Design review of a minibinder for a Thermosporothrix Xre family regulator

A proline in a loop between helices is the landmark of this site, with hydrophobic side chains and several arginines on the helices nearby. The target is a DNA-binding Xre family transcriptional regulator from Thermosporothrix, or possibly one domain of it. Every structure and binding outcome here comes from computation, and none from experiment.

Target sequence: MPVSCRLRILLARLNLELAQKGQAPISLRRLADESGVSLSVIVALHRGRSQRVDFATLDRLLTFFNHFFPVSMNDLLEWEEDPIVAAV

Starting binder, 73 residues: MTKEEIEKIIAKFIKNFQEILKEEKKNFNGSSQDPEEFDEDDEEDLNTLAELIEAMEDMLEDAKELIKELASS

Folding the sequences together gives this model.
Amino acid sequence: MPVSCRLRILLARLNLELAQKGQAPISLRRLADESGVSLSVIVALHRGRSQRVDFATLDRLLTFFNHFFPVSMNDLLEWEEDPIVAAV
Amino acid sequence: MTKEEIEKIIAKFIKNFQEILKEEKKNFNGSSQDPEEFDEDDEEDLNTLAELIEAMEDMLEDAKELIKELASS
Repeated sequence: MPVSCRLRILLARLNLELAQKGQAPISLRRLADESGVSLSVIVALHRGRSQRVDFATLDRLLTFFNHFFPVSMNDLLEWEEDPIVAAV
Repeated sequence: MTKEEIEKIIAKFIKNFQEILKEEKKNFNGSSQDPEEFDEDDEEDLNTLAELIEAMEDMLEDAKELIKELASS
């Protein structure tokens, strides 16, 4: 069963909420700068290329997103049990 | 909130994000000059910038697809 990083989805959610408030979007560069995670790691996670992620990286990302709304590990990482292979 | 209101919010994101992407593309084009100064660290930085641009284009495509899906429902 696949484990996936939901950074792409979580950032999209944040940016829609910011747009509702008339605030500027969070780019991947700004995410890296403000979270303290390197840009290369952010881009790899966002593109779904990462096979690993450090606990420190998870901590920094959760800390960043929690400045805007409550976020848990389940919002950032998901383990999906696949009830039907074709549905994934 | 209505489908039209959600579409306006997504359109606002797209407009503002396109300007950010334009700035990143400008920076990337400037960074690819002077190959004599490139080493392994410089090559890694350029690869990251290229992937950043691709990821940002994906973010724009996602938003455009969302508008299209909302309009069709």

The starting binder presents two helices. Helix 1 lies against the target's Pro25 and reaches Asn15, Ala19, Gln20 and Arg29. Helix 2 covers the target's Leu11, Leu28, Leu39 and Val43 and forms salt bridges with Arg8 and Arg47. Each round edits the parent sequence, meaning the best design so far, and is compared with it.

Round 1. I20R + D58E changes binder Ile20, which rests on target Pro25, and binder Asp58, which grazes target Arg8 and Arg47. The takeaway is that predicted binding deteriorates sharply, so the parent stays. The variant cannot be placed reliably on the target. Arginine may be a poor cover for the nonpolar proline ring, but the edits are not tested separately.

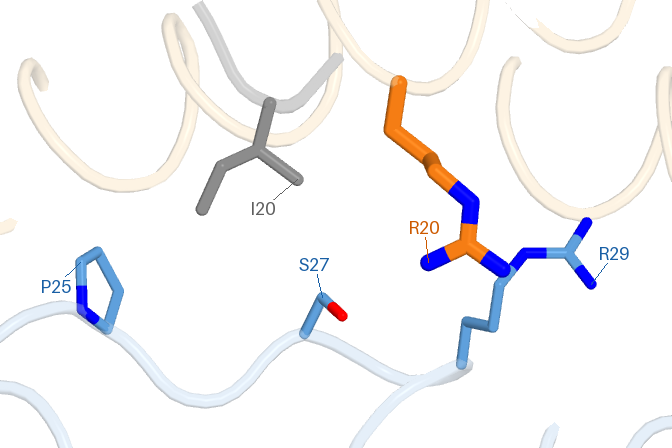
I20R overlaid on the parent's pose near target Pro25, Ser27 and Arg29, with the old side chain gray, the new one orange and target residues blue. Only one of the repeated predictions is pictured each time, with dashes for its possible hydrogen bonds; the text follows the consensus of the predictions, so the two can differ.

Round 2. N16D + L52F replaces binder Asn16, against target Pro25, and binder Leu52, which sits among target Leu28, Leu39 and Val43. In the model, the pair renders the binder far less sticky and is dropped. Asp16 still meets the proline, but Phe52 and binder Thr48 both lose target Leu39. The ring may fit this patch less well than leucine, though the new charge at 16 could also contribute.

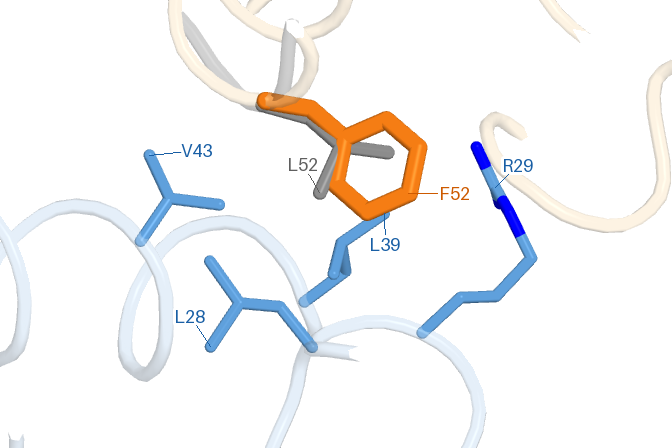
L52F with target Leu28, Arg29, Leu39 and Val43.

Round 3. E24Y changes binder Glu24, which lies along target Arg29 and forms a salt bridge with it. Predicted affinity turns out much lower, and the edit is discarded. No dependable bound arrangement emerges. Tyrosine can stack on arginine but cannot balance its charge, so losing the salt bridge is the likely cost.

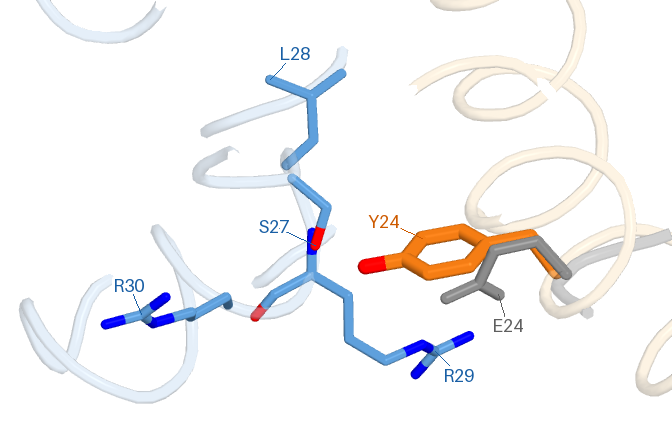
E24Y overlaid on the parent's pose near target Ser27, Leu28, Arg29 and Arg30.

Round 4. F13I + L52E alters binder Phe13, which contacts target Asn15 and Pro25, and binder Leu52, on target Leu28, Leu39 and Val43. For this variant, the interface is predicted to bind far worse, and the parent stands. Its position on the target is uncertain. Burying a carboxylate among hydrophobic residues is usually costly, and isoleucine lacks phenylalanine's reach, so either edit could be responsible.

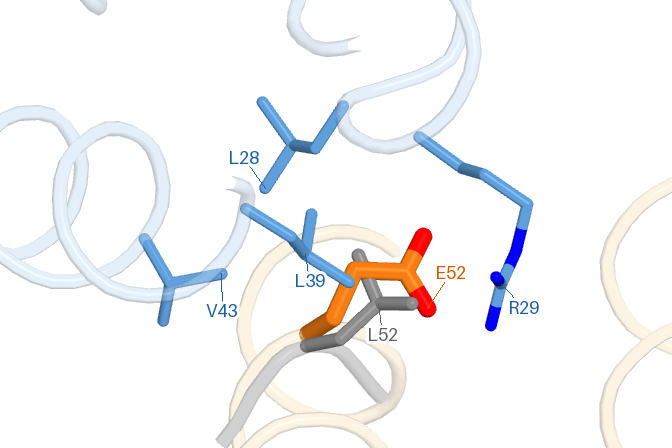
L52E with target Leu28, Arg29, Leu39 and Val43.

Round 5. E51G removes the side chain of binder Glu51, which only brushes target Val43, Arg47 and Arg49. Predicted binding deteriorates steeply, and the edit is rejected. The model finds no convincing way to dock it. Light contacts alone hardly explain this, but glycine tends to destabilize a helix, and the edit also removes a negative charge near the arginines.

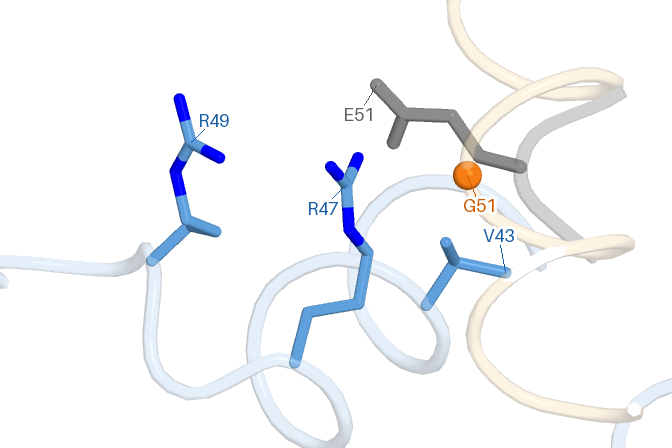
E51G with target Val43, Arg47 and Arg49.

Round 6. E51M + E54A changes the same lightly engaged Glu51 along with binder Glu54, a salt-bridge partner of target Arg47. These edits render the binder less sticky in the prediction and are not kept. Met51 settles against target Val43, while Ala54 scarcely reaches Arg47. The added hydrophobic contact apparently does not repay the loss of acidic groups facing a basic surface.

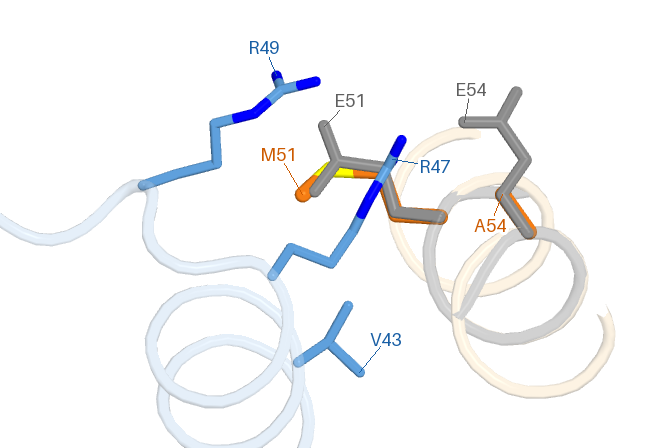
E51M + E54A with target Val43, Arg47 and Arg49.

Round 7. E54L + M59L replaces binder Glu54, paired with target Arg47, and binder Met59, which contacts target Leu11, Leu28 and His46. Computed affinity turns out far lower, leaving the parent in place. Both leucines keep the same neighbors, and binder Glu51 takes up a salt bridge to Arg47. Losing the charge at 54 or methionine's flexibility at 59 may matter, but the contacts do not account for so large a fall.

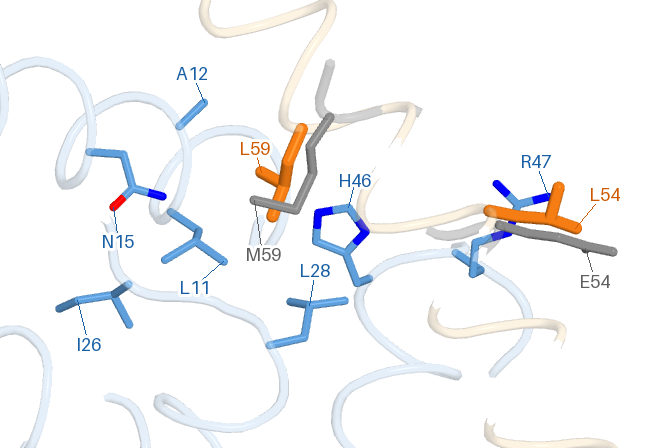
E54L + M59L with target Leu11, Leu28, His46 and Arg47 among the surrounding residues.

Round 8. N16R + D39S changes binder Asn16, on target Pro25, and binder Asp39, a loop residue with no lasting target contact. For this variant, the interface is predicted to bind better, and both edits enter the parent sequence. Arg16 stays on the proline and adds hydrogen bonds to the backbone of target Gly22 and Gln23. Its long side chain plausibly reaches carbonyls that asparagine cannot. Ser39 remains off the interface, but an indirect contribution cannot be excluded.

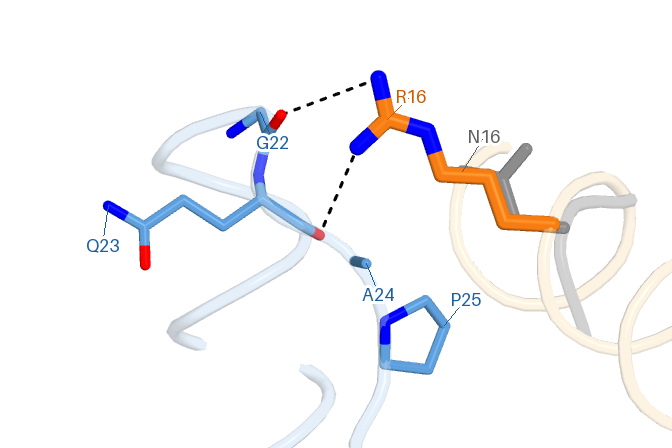
N16R with target Gly22, Gln23, Ala24 and Pro25.

Round 9. A55S adds a hydroxyl to binder Ala55, which lies against target Arg47. The takeaway is that predicted binding improves, and Ser55 is carried forward. It contacts target His46 and hydrogen-bonds to Arg47. Binder Asp58 now forms salt bridges with target Arg8 and Arg47, although binder Met59 leaves target Leu28. A small polar group seems to suit this spot, perhaps by holding Arg47 where the nearby acids can reach it.

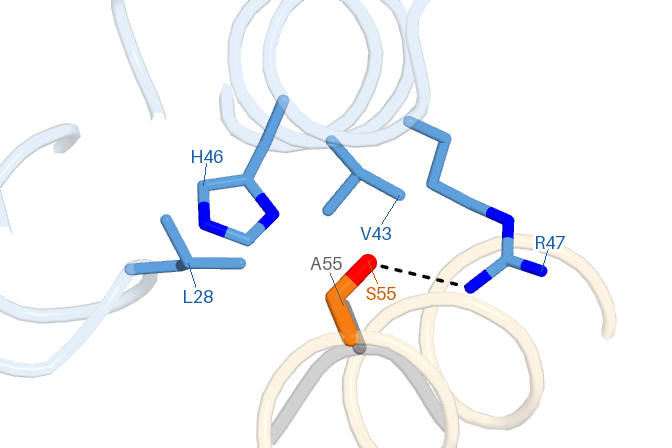
A55S with target Leu28, Val43, His46 and Arg47.

Round 10. M1L + R16H changes binder Met1, on target Gln20, and binder Arg16, which bonds to the backbone of the target's proline loop. The pair is predicted to render the binder much less sticky and is set aside. Leu1 keeps Gln20 and His16 keeps Pro25, but the backbone hydrogen bonds disappear and binder Ile20 slips off the proline. Histidine is probably too short to stand in for arginine, though the edit at 1 may share the blame.

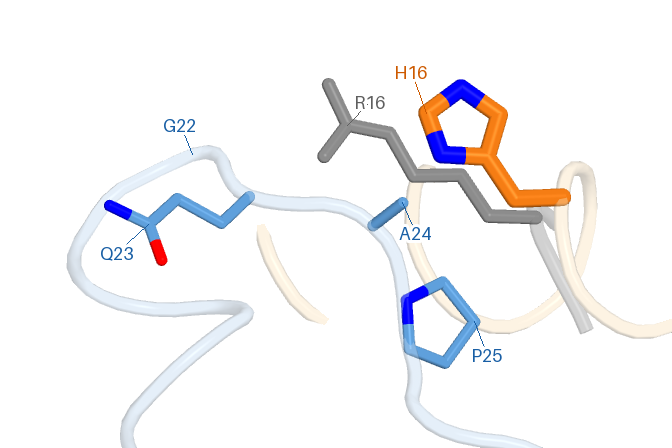
R16H with target Gly22, Gln23, Ala24 and Pro25.

Round 11. M1F changes only binder Met1, the terminal residue touching target Gln20. Predicted affinity turns out much lower, so methionine stays. Phe1 still touches Gln20, while binder Phe17 loses its contact with target Ser27. That modest change leaves the size of the drop unexplained.

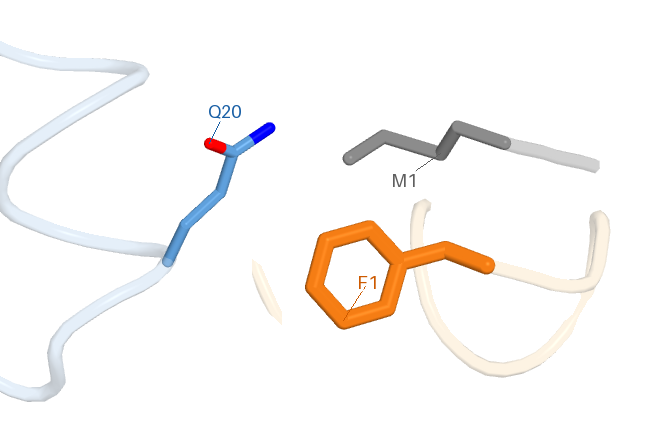
M1F with target Gln20.

Round 12. K22E reverses the charge of binder Lys22, a helix 1 residue with no persistent target contact. For this variant, the modelled interface binds far worse, and the edit is dropped. Glu22 makes no steady contact either. Some hydrophobic contacts appear elsewhere, but binder Arg16 loses its backbone hydrogen bonds and binder Ile9 leaves target Gln20. The charge reversal may disturb how helix 1 sits.

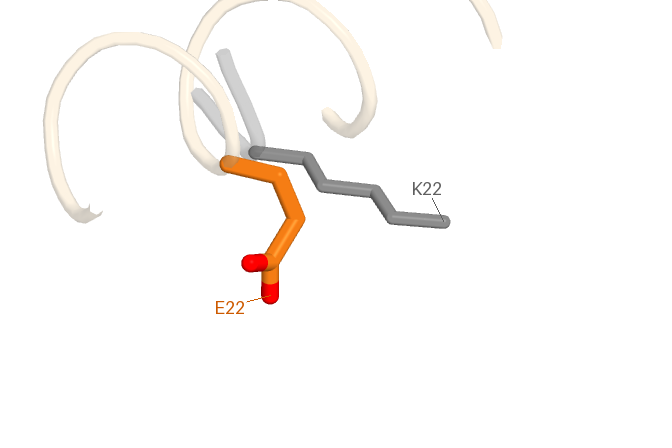
K22E, with no target residue close enough to draw.

Round 13. D34N neutralizes binder Asp34, a loop residue that does not steadily engage the target. Predicted binding deteriorates greatly, and the parent is retained. Asn34 also stays clear, while binder Met59 trades target Leu11 for Leu28 and binder Phe17 loses target Ser27. An effect on loop shape or overall charge is possible, but the contacts offer no direct explanation.

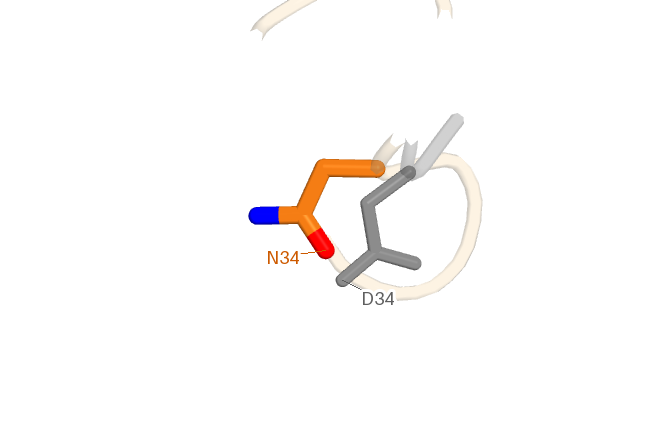
D34N, with no target residue close enough to draw.

Round 14. F13Y adds a hydroxyl to binder Phe13, which lies against target Asn15 and Pro25. The edit renders the binder less sticky in the model and is not adopted. Tyr13 keeps both neighbors but gains no hydrogen bond to the target, and binder Phe17 loses target Ser27. The hydroxyl may add bulk and polarity that this spot cannot use.

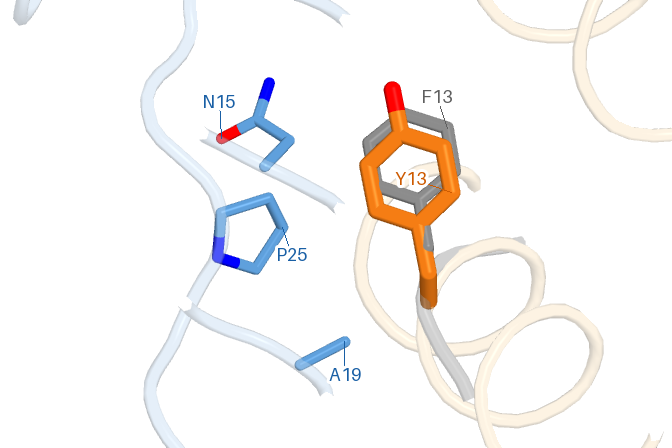
F13Y with target Asn15, Ala19 and Pro25.

Round 15. K26A shortens binder Lys26, on helix 1 and without a regular target partner. Computed affinity turns out far lower, so lysine remains. Ala26 has no partner either, and the interface even gains contacts, including binder Leu66 on target Leu16. The contacts do not explain this result.

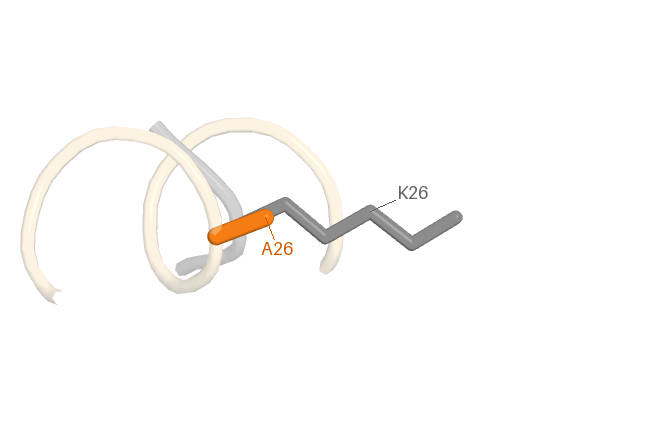
K26A, with no target residue close enough to draw.

Round 16. N27L replaces binder Asn27, which skims target Arg29. For this variant, the interface is expected to bind much worse, and the parent is unchanged. Leu27 touches Arg29 just as lightly. A hydrophobic group may be unwelcome on this charged rim, but no contact change confirms that.

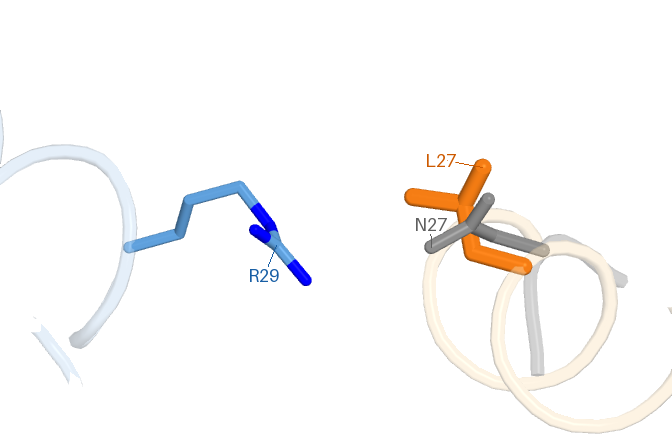
N27L with target Arg29.

Round 17. E24R reverses the charge of binder Glu24, the salt-bridge partner of target Arg29. The takeaway is that predicted binding deteriorates severely, and the edit is discarded. No trustworthy complex is obtained. Like tyrosine, arginine forfeits the salt bridge, and it probably repels Arg29 as well. Both results point to a need for an acid here.

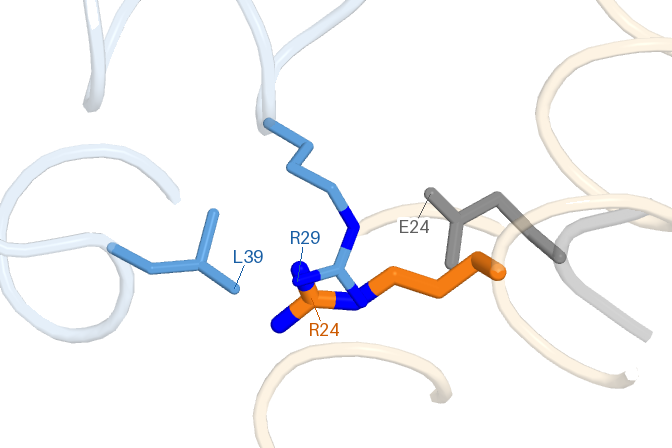
E24R overlaid on the parent's pose near target Arg29 and Leu39.

Round 18. I9F enlarges binder Ile9, which nestles against target Leu16, Ala19 and Gln20. The edit is predicted to render the binder far less sticky, so isoleucine stays. The model cannot settle on a placement. The rigid ring may be too large for the space against this target helix.

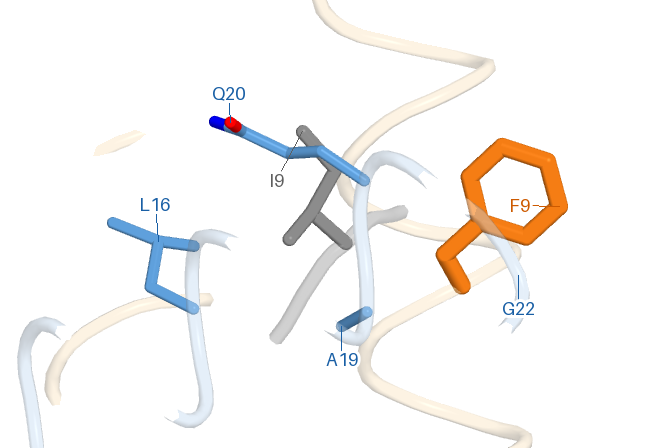
I9F with target Leu16, Ala19, Gln20 and Gly22.

Round 19. I10F enlarges binder Ile10, which makes only glancing contact with target Leu16. Predicted affinity turns out lower, and the edit is not kept. Phe10 covers target Leu16, Ala19 and Gln20, but binder Ile9 loses the latter two and binder Arg16 loses its hydrogen bond to target Gln23. The ring seems to displace a well-fitted neighbor for no net gain.

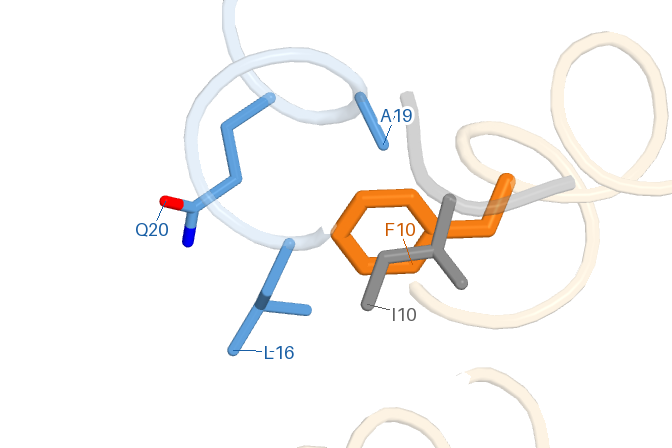
I10F with target Leu16, Ala19 and Gln20, the old binder overlaid on the new pose.

The best design is the parent sequence from round 9, carrying N16R + D39S + A55S. It is predicted to bind far better than the starting binder, and its interface is modelled with confidence.

Final sequence: MTKEEIEKIIAKFIKRFQEILKEEKKNFNGSSQDPEEFSEDDEEDLNTLAELIESMEDMLEDAKELIKELASS

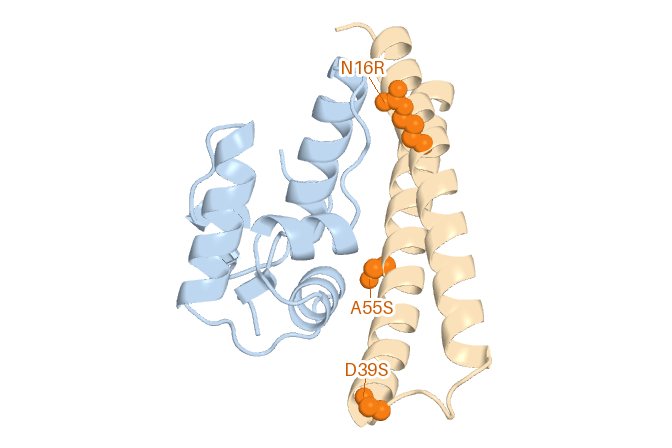
The whole final complex, with the target pale blue, the binder pale orange and side chains that differ from the start as orange spheres.

On helix 1, the predictions favor nonpolar cover for target Pro25 from binder Phe13, Phe17 and Ile20, with a long hydrogen-bond donor, Arg16, reaching the loop backbone. They favor isoleucine at binder position 9 against target Leu16, Ala19 and Gln20, and an acid at 24 opposite target Arg29.

On helix 2, they favor a small hydroxyl at binder position 55, beside target His46 and Arg47. The best design surrounds it with acids at 51, 54, 58 and 62, facing target Arg49, Arg47 and Arg8. It also keeps binder Leu52 on target Leu28, Leu39 and Val43, and binder Met59 on target Leu11 and His46, although neither position is tested alone.

The predictions argue against new aromatic rings at binder positions 1, 9 and 10, tyrosine at 13, glycine at 51, and removing acids that face the target's arginines. Binder Lys22, Lys26, Asn27 and Asp34 also appear worth keeping despite having little or no target contact. Extra contacts alone do not bring better predicted binding here, and both gains come with new hydrogen bonds that leave the hydrophobic side chains in place.